Scientist: The target is the archaeal UPF0235 protein CXT67_07915.

Target sequence: MTAMTDINDVVTQSSSGDVSIAVELQPSSSTMGISGINEWRHRLQVKVTSPALKGAANQDLINLMSDFFGLPNSSVKLDSGAKDRRKRILLSDISLKLVIEKLEQYLANQYGSREGE

Starting nanobody, numbered sequentially like the target: QVQLQESGGGLVQAGGSLRLSCAASGTISSFKYMGWYRQAPGKERELVASIFNGTNTNYADSVKGRFTISRDNAKNTVYLQMNSLKPEDTAVYYCAVGIPVSRNSYILKIYWGQGTQVTVSS

Folding the sequences together gives this model.
């Protein structure tokens, strides 16, 4: 059992039936990817290379999530937080169970590997 | 380590075209992210165009319909075709590539080229 926030605090099902993910986005980063979970705010931590200017960072987020979940871009939408680091994205055409499984498997690998000394 | 070399920059009249190339060399690995950024004097670096995993593109609004990013995975090379150039496109253009930090990681380390100057005269 990894020592991390329950993914159900980060990922929920929206009123439309789509899967909602709470995200904290860091633009203009020297890395790009899913870096962890902010346990205090219950948000998936994501870093992107593009600056926040004119929606470029938001599109990086969409492209990264689309690729991670194996979805077309049309199935990944920014629901809120266009000008805020705290974002919410909606995924269509994927089950809540599969989203949770993919994130748990990925994050367990990240935390378990990083804490080994 | 990864080394990037941009080419294809130069001076061009407004309305003209240029094709930028970015060749990656050194240790061969699977690039998951490739892109072009630009920086004009006194301005922050901005995204021009990028490809994530070969299919997911991101274009700045100011270049949509005029610029096309493409890549050749066999040569580890990314291209930027720039058409209908405007004086506002004048900048140093930088190539960027992203490589996973470890096997199965979804965290990419970003490597940058040294830049190539593009100057568009009116």
């Amino acid at each position: 059992m990894t020592a991390m926030t329950d993914i159900n605090d980060v990922v929920t099902q929206s009123s439309s039936g789509d899967v909602s993910i709470a995200v904290e986005l860091q633009p203009s980063s020297s890395t790009m990817g899913i870096s962890g979970i902010n346990e205090w705010r219950h948000r998936l931590q994501v870093k992107v290379t593009s600056p926040a200017l004119k929606g470029a960072a938001n599109q990086d987020l969409i492209n990264l999530m689309s690729d991670f979940f194996g979805l077309p871009n049309s199935s990944v939408k920014l629901d809120s937080g266009a000008k805020d680091r705290r974002k919410r994205i909606l995924l269509s055409d994927i089950s809540l169970k599969l989203v949770i499984e993919k994130l748990e498997q990925y994050l367990a690998n990240q935390y378990g590997s990083r804490e080994g000394e | 380590q990864v080394q990037l070399q941009e080419s294809g920059g130069g001076l061009v009249q407004a309305g003209g075209s240029l094709r930028l190339s970015c060749a990656a060399s050194g240790t061969i690995s699977s690039f998951k992210y490739m892109g072009w950024y630009r920086q004009a004097p006194g301005k922050e670096r901005e995204l021009v165009a990028s490809i994530f995993n070969g299919t997911n593109t991101n274009y700045a609004d100011s270049v949509k319909g005029r610029f096309t990013i493409s890549r050749d995975n066999a040569k580890n090379t990314v291209y930027l075709q720039m058409n209908s150039l405007k004086p506002e496109d004048t900048a140093v253009y930088y190539c960027a590539v992203g490589i996973p930090v470890s096997r199965n990681s979804y965290i990419l380390k970003i490597y940058w080229g040294q830049g190539t100057q593009v100057t568009v005269s009116s």

Colleague: All the structures and binding outcomes here are computed, and none is measured.

Scientist: For the first trial, does threonine in place of the binder's Asn56, in CDR2, raise binding?

Colleague: It doesn't; predicted binding falls sharply. Asn56 rests on the target's helical Asn63 and hydrogen-bonds to its backbone, whereas threonine only grazes the target's Ser66 and Asn73. The binder's Thr57 and Asn58 each lose a hydrogen bond too, so the short, branched side chain seems to unsettle this stretch. The starting design remains the parent.

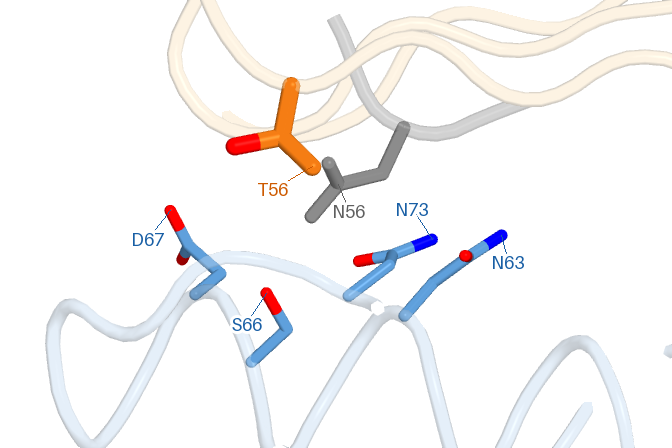
Threonine in place of Asn56 near target Asn63, Ser66, Asp67 and Asn73, with the old side chain gray, the new one orange and target residues blue. Here and below, any dashes link polar atoms that lie close in one sampled model; a bond that most other predictions lack is treated as absent in the text.

Scientist: Next door, does histidine in place of Thr57 strengthen or weaken the complex?

Colleague: Neither, in the prediction. Both residues bond to the target's Asn63 through their backbone, which may be why the swap is tolerated. The binder's Tyr106 loses some contact, at no apparent cost. Thr57 stays.

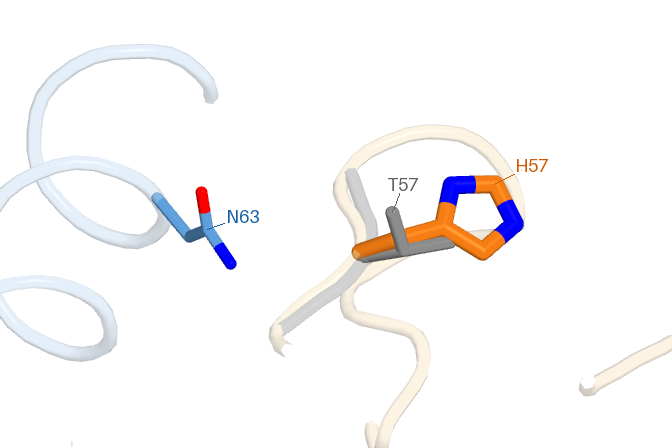
Histidine in place of Thr57, with target Asn63.

Scientist: Do arginine in place of Thr55 in CDR2 and glutamine in place of Lys109 in CDR3 leave binding unchanged?

Colleague: No, predicted binding goes up. Lys109 only brushes the target's loop residue Ser30, while glutamine hydrogen-bonds to its backbone. Position 55 has no stable contact before or after. The new bond is a plausible cause, though the two changes aren't separated. Both enter the parent.

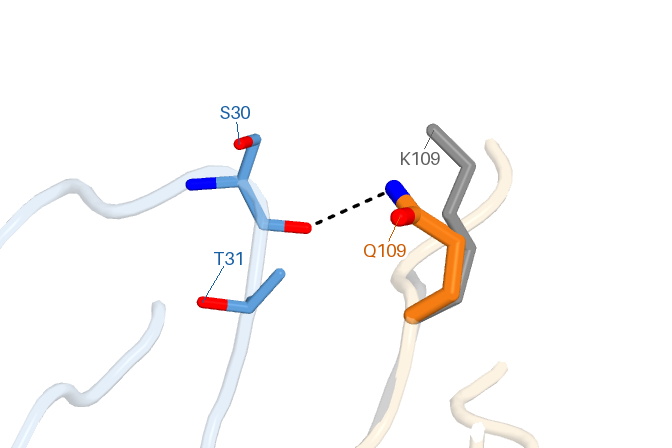
Glutamine in place of Lys109, with target Ser30 and Thr31.

Scientist: Would glutamate in place of Thr57, with serine in place of Arg103 in CDR3, improve on that parent?

Colleague: No, it's a large predicted setback. Position 57 loses its backbone bond to the target's Asn63, and the binder's Asn56 and Asn58 lose bonds on either side. Position 103 has no lasting contact in either form. A negative charge may sit poorly by a target helix bearing Asp60 and Asp67. Neither change is kept.

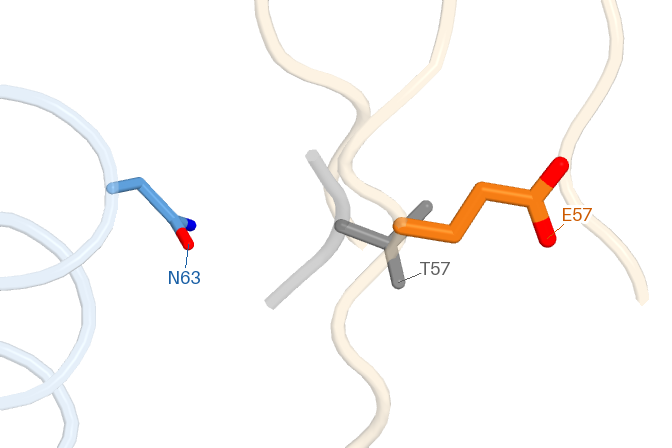
Glutamate in place of Thr57, with target Asn63.

Scientist: Could phenylalanine in place of Tyr106 and aspartate in place of Gln109, both in CDR3, boost binding?

Colleague: No, they're expected to reduce it. The binder's Tyr106 packs against the target's Leu64, Asp67, Phe68 and Tyr106, hydrogen-bonds to Asp67 and the Phe68 backbone, and pairs backbones with Ile34. Phenylalanine, lacking the hydroxyl, keeps much of the packing but none of those bonds. Aspartate also loses the bond to the target's Ser30, so either change could contribute. The parent stands.

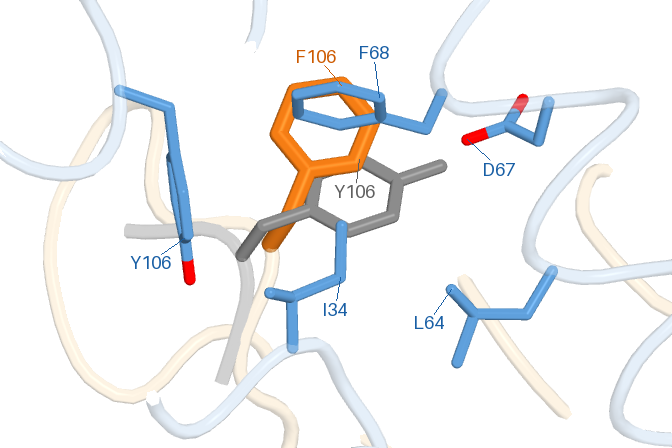
Phenylalanine in place of Tyr106, with target Ile34, Leu64, Asp67, Phe68 and Tyr106.

Scientist: What does serine in place of Arg103 do to complex formation by itself?

Colleague: It's predicted to leave it unaffected, and neither residue holds on to the target. That points to glutamate at 57 as the likely trouble in the earlier pair. Arg103 stays.

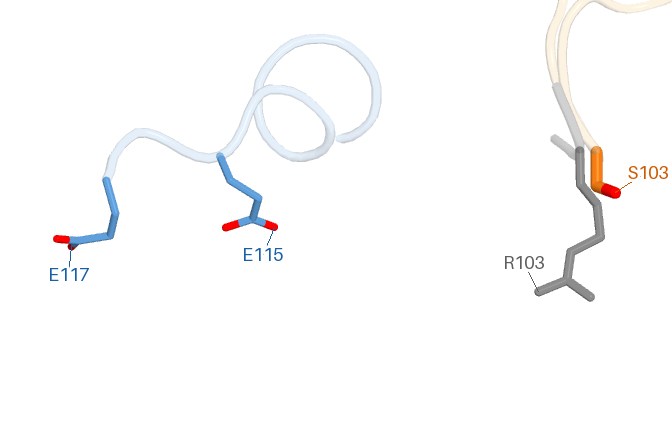
Serine in place of Arg103, with target Glu115 and Glu117.

Scientist: Say whether tryptophan in place of Phe52 and leucine in place of Asn56, both in CDR2, raise binding.

Colleague: They don't; they lower it in the prediction. Phe52 lies against the target's Met32, Leu64 and Asp67, and tryptophan trades Asp67 for Asn63. Leucine touches the target's Asn63 and Asp67, but its side chain cannot hydrogen-bond. The binder's Tyr106 also loses its Leu64 contact and its bond to Phe68, perhaps crowded by the bigger ring. Both changes are dropped.

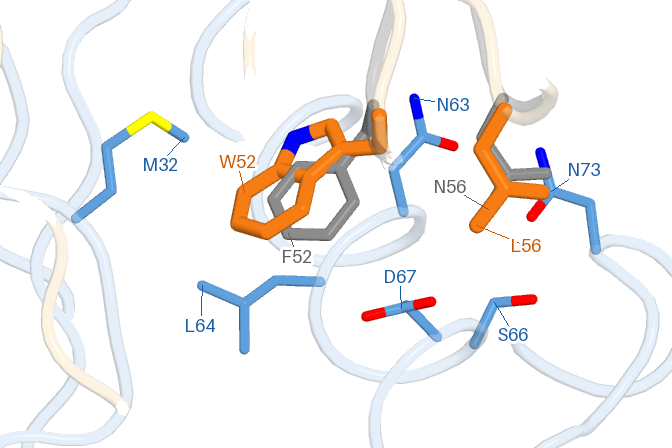
Tryptophan in place of Phe52 and leucine in place of Asn56, with target Met32, Asn63, Leu64 and Asp67.

Scientist: In the same loop, do tyrosine in place of Phe52 and arginine in place of Asn58 strengthen or weaken the complex?

Colleague: They weaken the modelled complex greatly, and the binder shifts position. Asn58 bonds to the target's Asp60 and Ala56 backbone and rests on Gln59. Arginine instead reaches further along, bonding to Ser66 and Asn73 and forming a salt bridge with Asp67. Tyrosine loses the target's Met32 and Leu64, and the binder's Lys32 loses its own salt bridge to Asp67. The new polar contacts apparently can't make up for the original fit, so the parent stays.

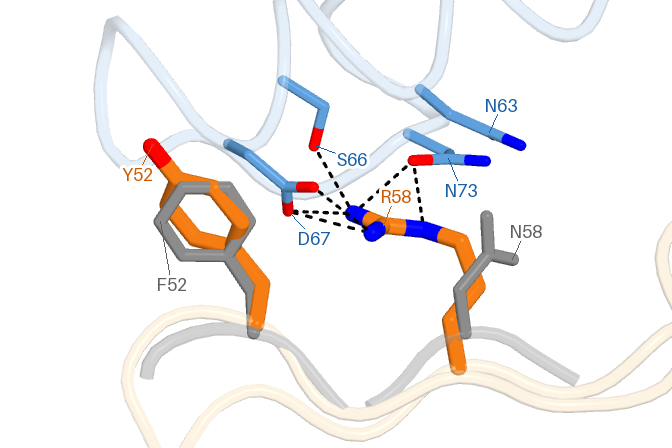
Arginine in place of Asn58 and tyrosine in place of Phe52, with the old binder laid onto the new pose by target Asn63, Ser66, Asp67 and Asn73.

Scientist: Does glycine in place of the binder's Ser50 in CDR2, with phenylalanine in place of Tyr106, leave binding unchanged?

Colleague: No, predicted binding drops steeply, and there's no reliable placement from which to read new contacts. In the parent, Ser50 only skims the target's Asp60. Glycine might loosen CDR2 while phenylalanine removes a bonding hydroxyl, but that is conjecture. Neither is kept.

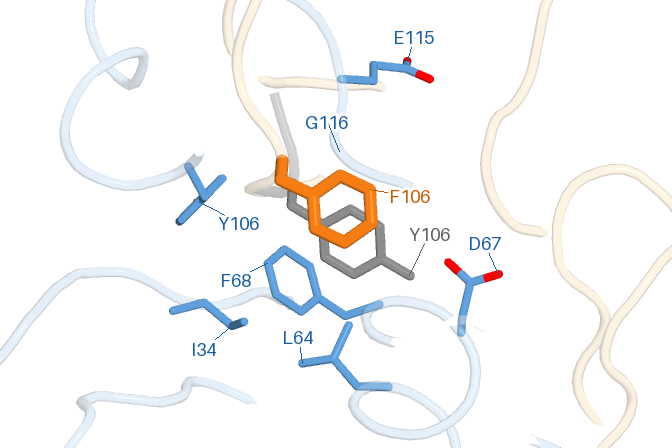
Phenylalanine in place of Tyr106, with target Ile34, Leu64, Asp67, Phe68 and Tyr106.

Scientist: Would methionine in place of Tyr33 in CDR1, with valine in place of Tyr106, be an improvement?

Colleague: No, a major setback is predicted. Tyr33 leans on the target's Met32, and methionine makes no consistent contact. Valine retains only the target's Phe68 and Tyr106, with no hydrogen bonds, and the binder's Asn56 and Thr57 lose their bonds to Asn63. Removing two aromatic rings probably leaves the interface underfilled. Both tyrosines stay.

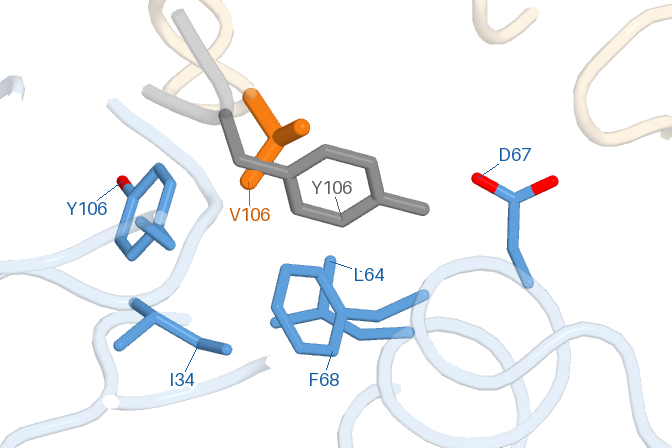
Valine in place of Tyr106, with target Ile34, Leu64, Asp67, Phe68 and Tyr106.

Scientist: Could valine in place of Ile107, in CDR3, boost binding?

Colleague: No, predicted binding stays level. Isoleucine touches the target's Thr31 and Ser35, and valine, one carbon smaller, keeps only Thr31. The Ser35 contact seems to count for little. The parent is unchanged.

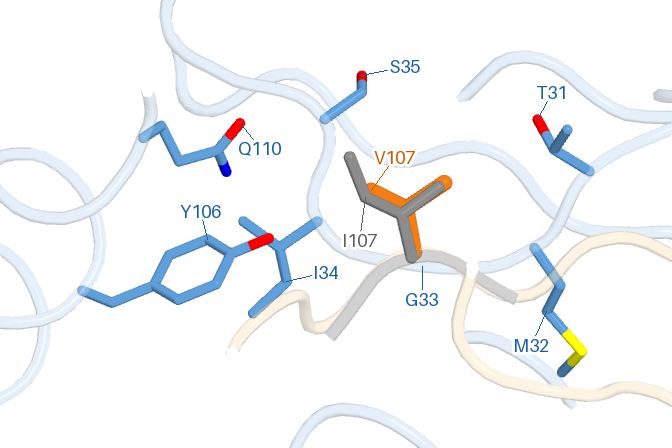
Valine in place of Ile107, with target Thr31 and Ser35.

Scientist: How does tyrosine in place of Asn56 affect complex formation?

Colleague: It's predicted to favor it. Asparagine engages only the target's Asn63. Tyrosine spreads over Asn63, Ser66, Asp67 and Asn73, hydrogen-bonds to the backbones of Ser66 and Leu71, and bonds to Asn63 through its own backbone. A long ring with a polar tip seems to suit the place where this helix meets a loop, offering a combination that threonine and leucine lack. This becomes the parent.

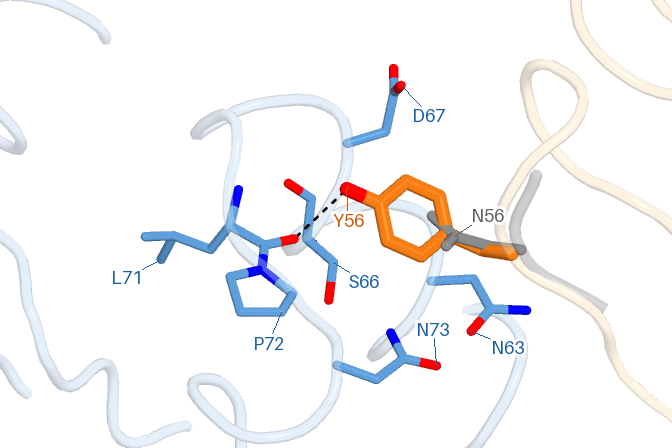
Tyrosine in place of Asn56, with target Asn63, Ser66, Asp67, Leu71 and Asn73.

Scientist: Say whether histidine in place of Lys32 in CDR1 and alanine in place of Gln109 raise binding.

Colleague: They don't; predicted binding falls. Histidine, shorter and mostly uncharged, gives up lysine's salt bridge with the target's Asp67. Alanine loses glutamine's bond to the target's Ser30 and merely brushes Ser30 and Thr31. Either loss could matter, and neither change is kept.

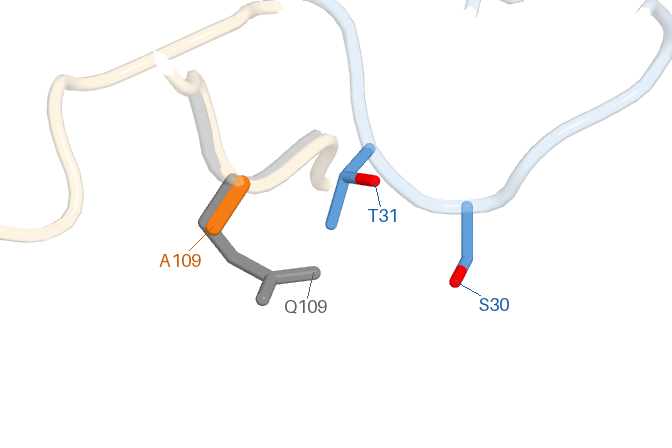
Alanine in place of Gln109, with target Ser30 and Thr31.

Scientist: Do glycine in place of Tyr56 and isoleucine in place of Tyr106 strengthen or weaken the complex?

Colleague: They're predicted to weaken it. Glycine has no side chain and keeps only the backbone bond to the target's Asn63. Isoleucine, like valine before it, touches just the target's Phe68 and Tyr106 and makes no hydrogen bonds. Both positions lose much of their grip, so I can't apportion the cost. The parent stands.

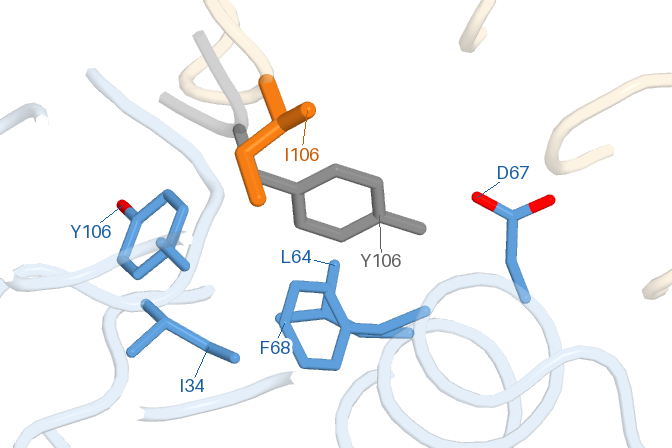
Isoleucine in place of Tyr106, with target Ile34, Leu64, Asp67, Phe68 and Tyr106.

Scientist: Do asparagine in place of Tyr56 and glutamate in place of Gln109 leave binding unchanged?

Colleague: No, computed binding goes down. Asparagine retreats to the target's Asn63 alone, undoing the earlier gain. Glutamate has glutamine's shape but no amide hydrogen to donate, which may explain why it loses the bond to the target's Ser30 backbone. Neither enters the parent.

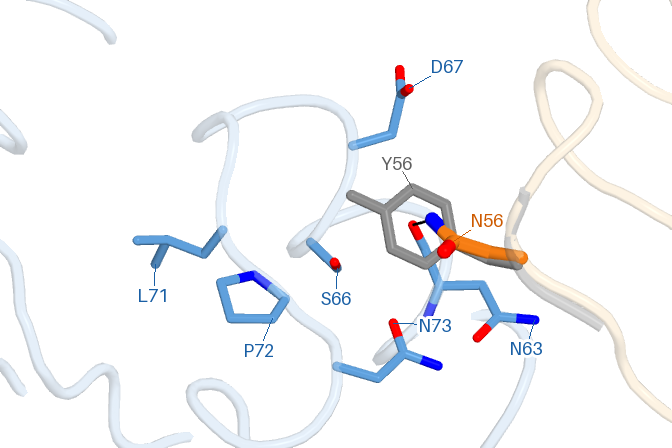
Asparagine in place of Tyr56, with target Asn63, Ser66, Asp67, Leu71 and Asn73.

Scientist: Would swapping the parent for a variant with arginine in place of Ile107 be an improvement?

Colleague: No, it's predicted to be a lateral move. In this parent isoleucine rests on the target's Ser35, and so does arginine. With valine also tolerated, the position seems undemanding about size and charge. The parent keeps Ile107.

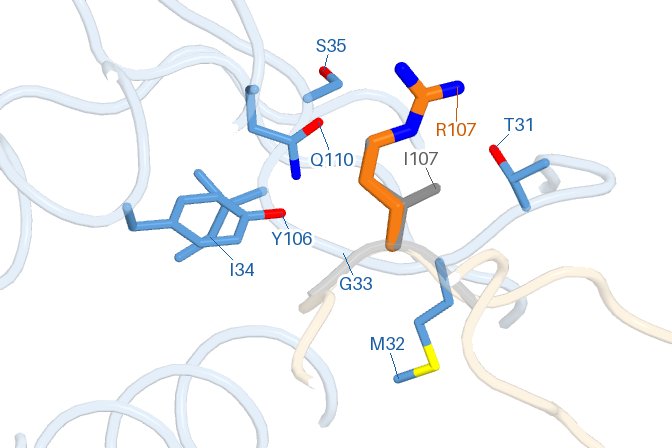
Arginine in place of Ile107, with target Ser35.

Scientist: Could proline in place of Ser105 in CDR3, together with arginine in place of Ile107, boost binding?

Colleague: Yes, they're expected to boost it. Serine grazes the target's Tyr106 and Gln110, while proline has no firm contact. Position 107 moves from the target's Ser35 to Gln110. The binder's Asn104 now packs and hydrogen-bonds with the target's Tyr106, and framework Tyr37 gains a bond to the target's Ser50 backbone, although the binder's Tyr106 sheds its packing on Ile34 and its bond to Phe68. Since arginine alone makes no difference, proline seems to matter, by itself or with arginine, perhaps by stiffening the loop in a useful shape. Both are kept.

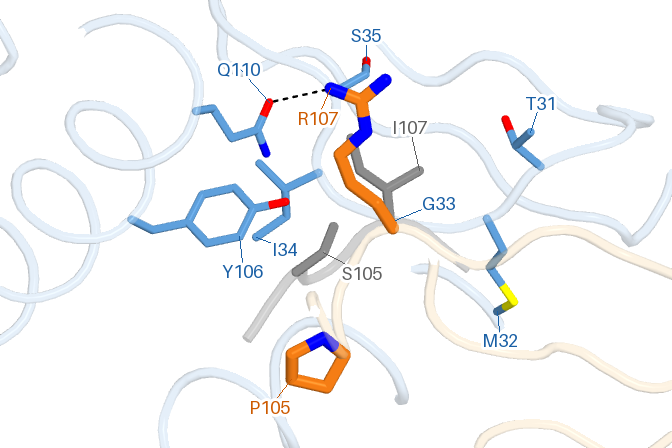
Arginine in place of Ile107 and proline in place of Ser105, with target Ser35, Tyr106 and Gln110.

Scientist: Which design comes out best overall?

Colleague: That one, with Arg55, Tyr56, Pro105, Arg107 and Gln109. Its interface is confidently modelled, and it's predicted to bind far better than the starting design.

Final sequence: QVQLQESGGGLVQAGGSLRLSCAASGTISSFKYMGWYRQAPGKERELVASIFNGRYTNYADSVKGRFTISRDNAKNTVYLQMNSLKPEDTAVYYCAVGIPVSRNPYRLQIYWGQGTQVTVSS

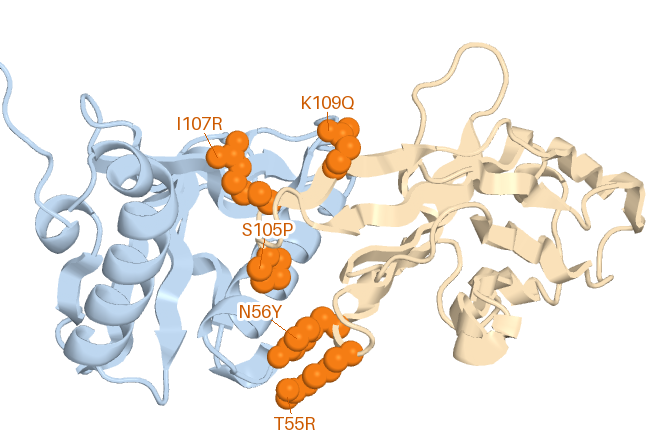
The whole final complex, with the target pale blue, the binder pale orange and the side chains that differ from the start as orange spheres.

Scientist: So what does this target want from a binder?

Colleague: The predictions favor aromatic residues and hydrogen bonding along the target's helix from Ala56 to Phe68. That means tyrosines at binder positions 56 and 106, which both pack and bond, with Phe52 and Tyr33 covering the target's Met32. The binder's Lys32 and Asn53 meet the target's Asp67, and Asn58 meets Asp60.

In CDR3, binder residues 106, 108 and 110 pair backbones with the target's Ile34, Met32 and Ser30. The favored design supports this with a hydrogen-bond donor, glutamine, at 109 and proline at 105 alongside Arg107. Framework Tyr37, Leu47 and Trp112 cover the target's Thr49, Ser50 and Ala56. Binder positions 103 and 107 tolerate the substitutions tried.

The predictions argue most clearly against threonine at binder position 56 and glutamate at 57. With less certainty, because the changes come in pairs, they also disfavor replacing Tyr106 or Tyr33, enlarging Phe52, putting glycine at 50 or arginine at 58, and giving up Lys32's charge or Gln109's amide.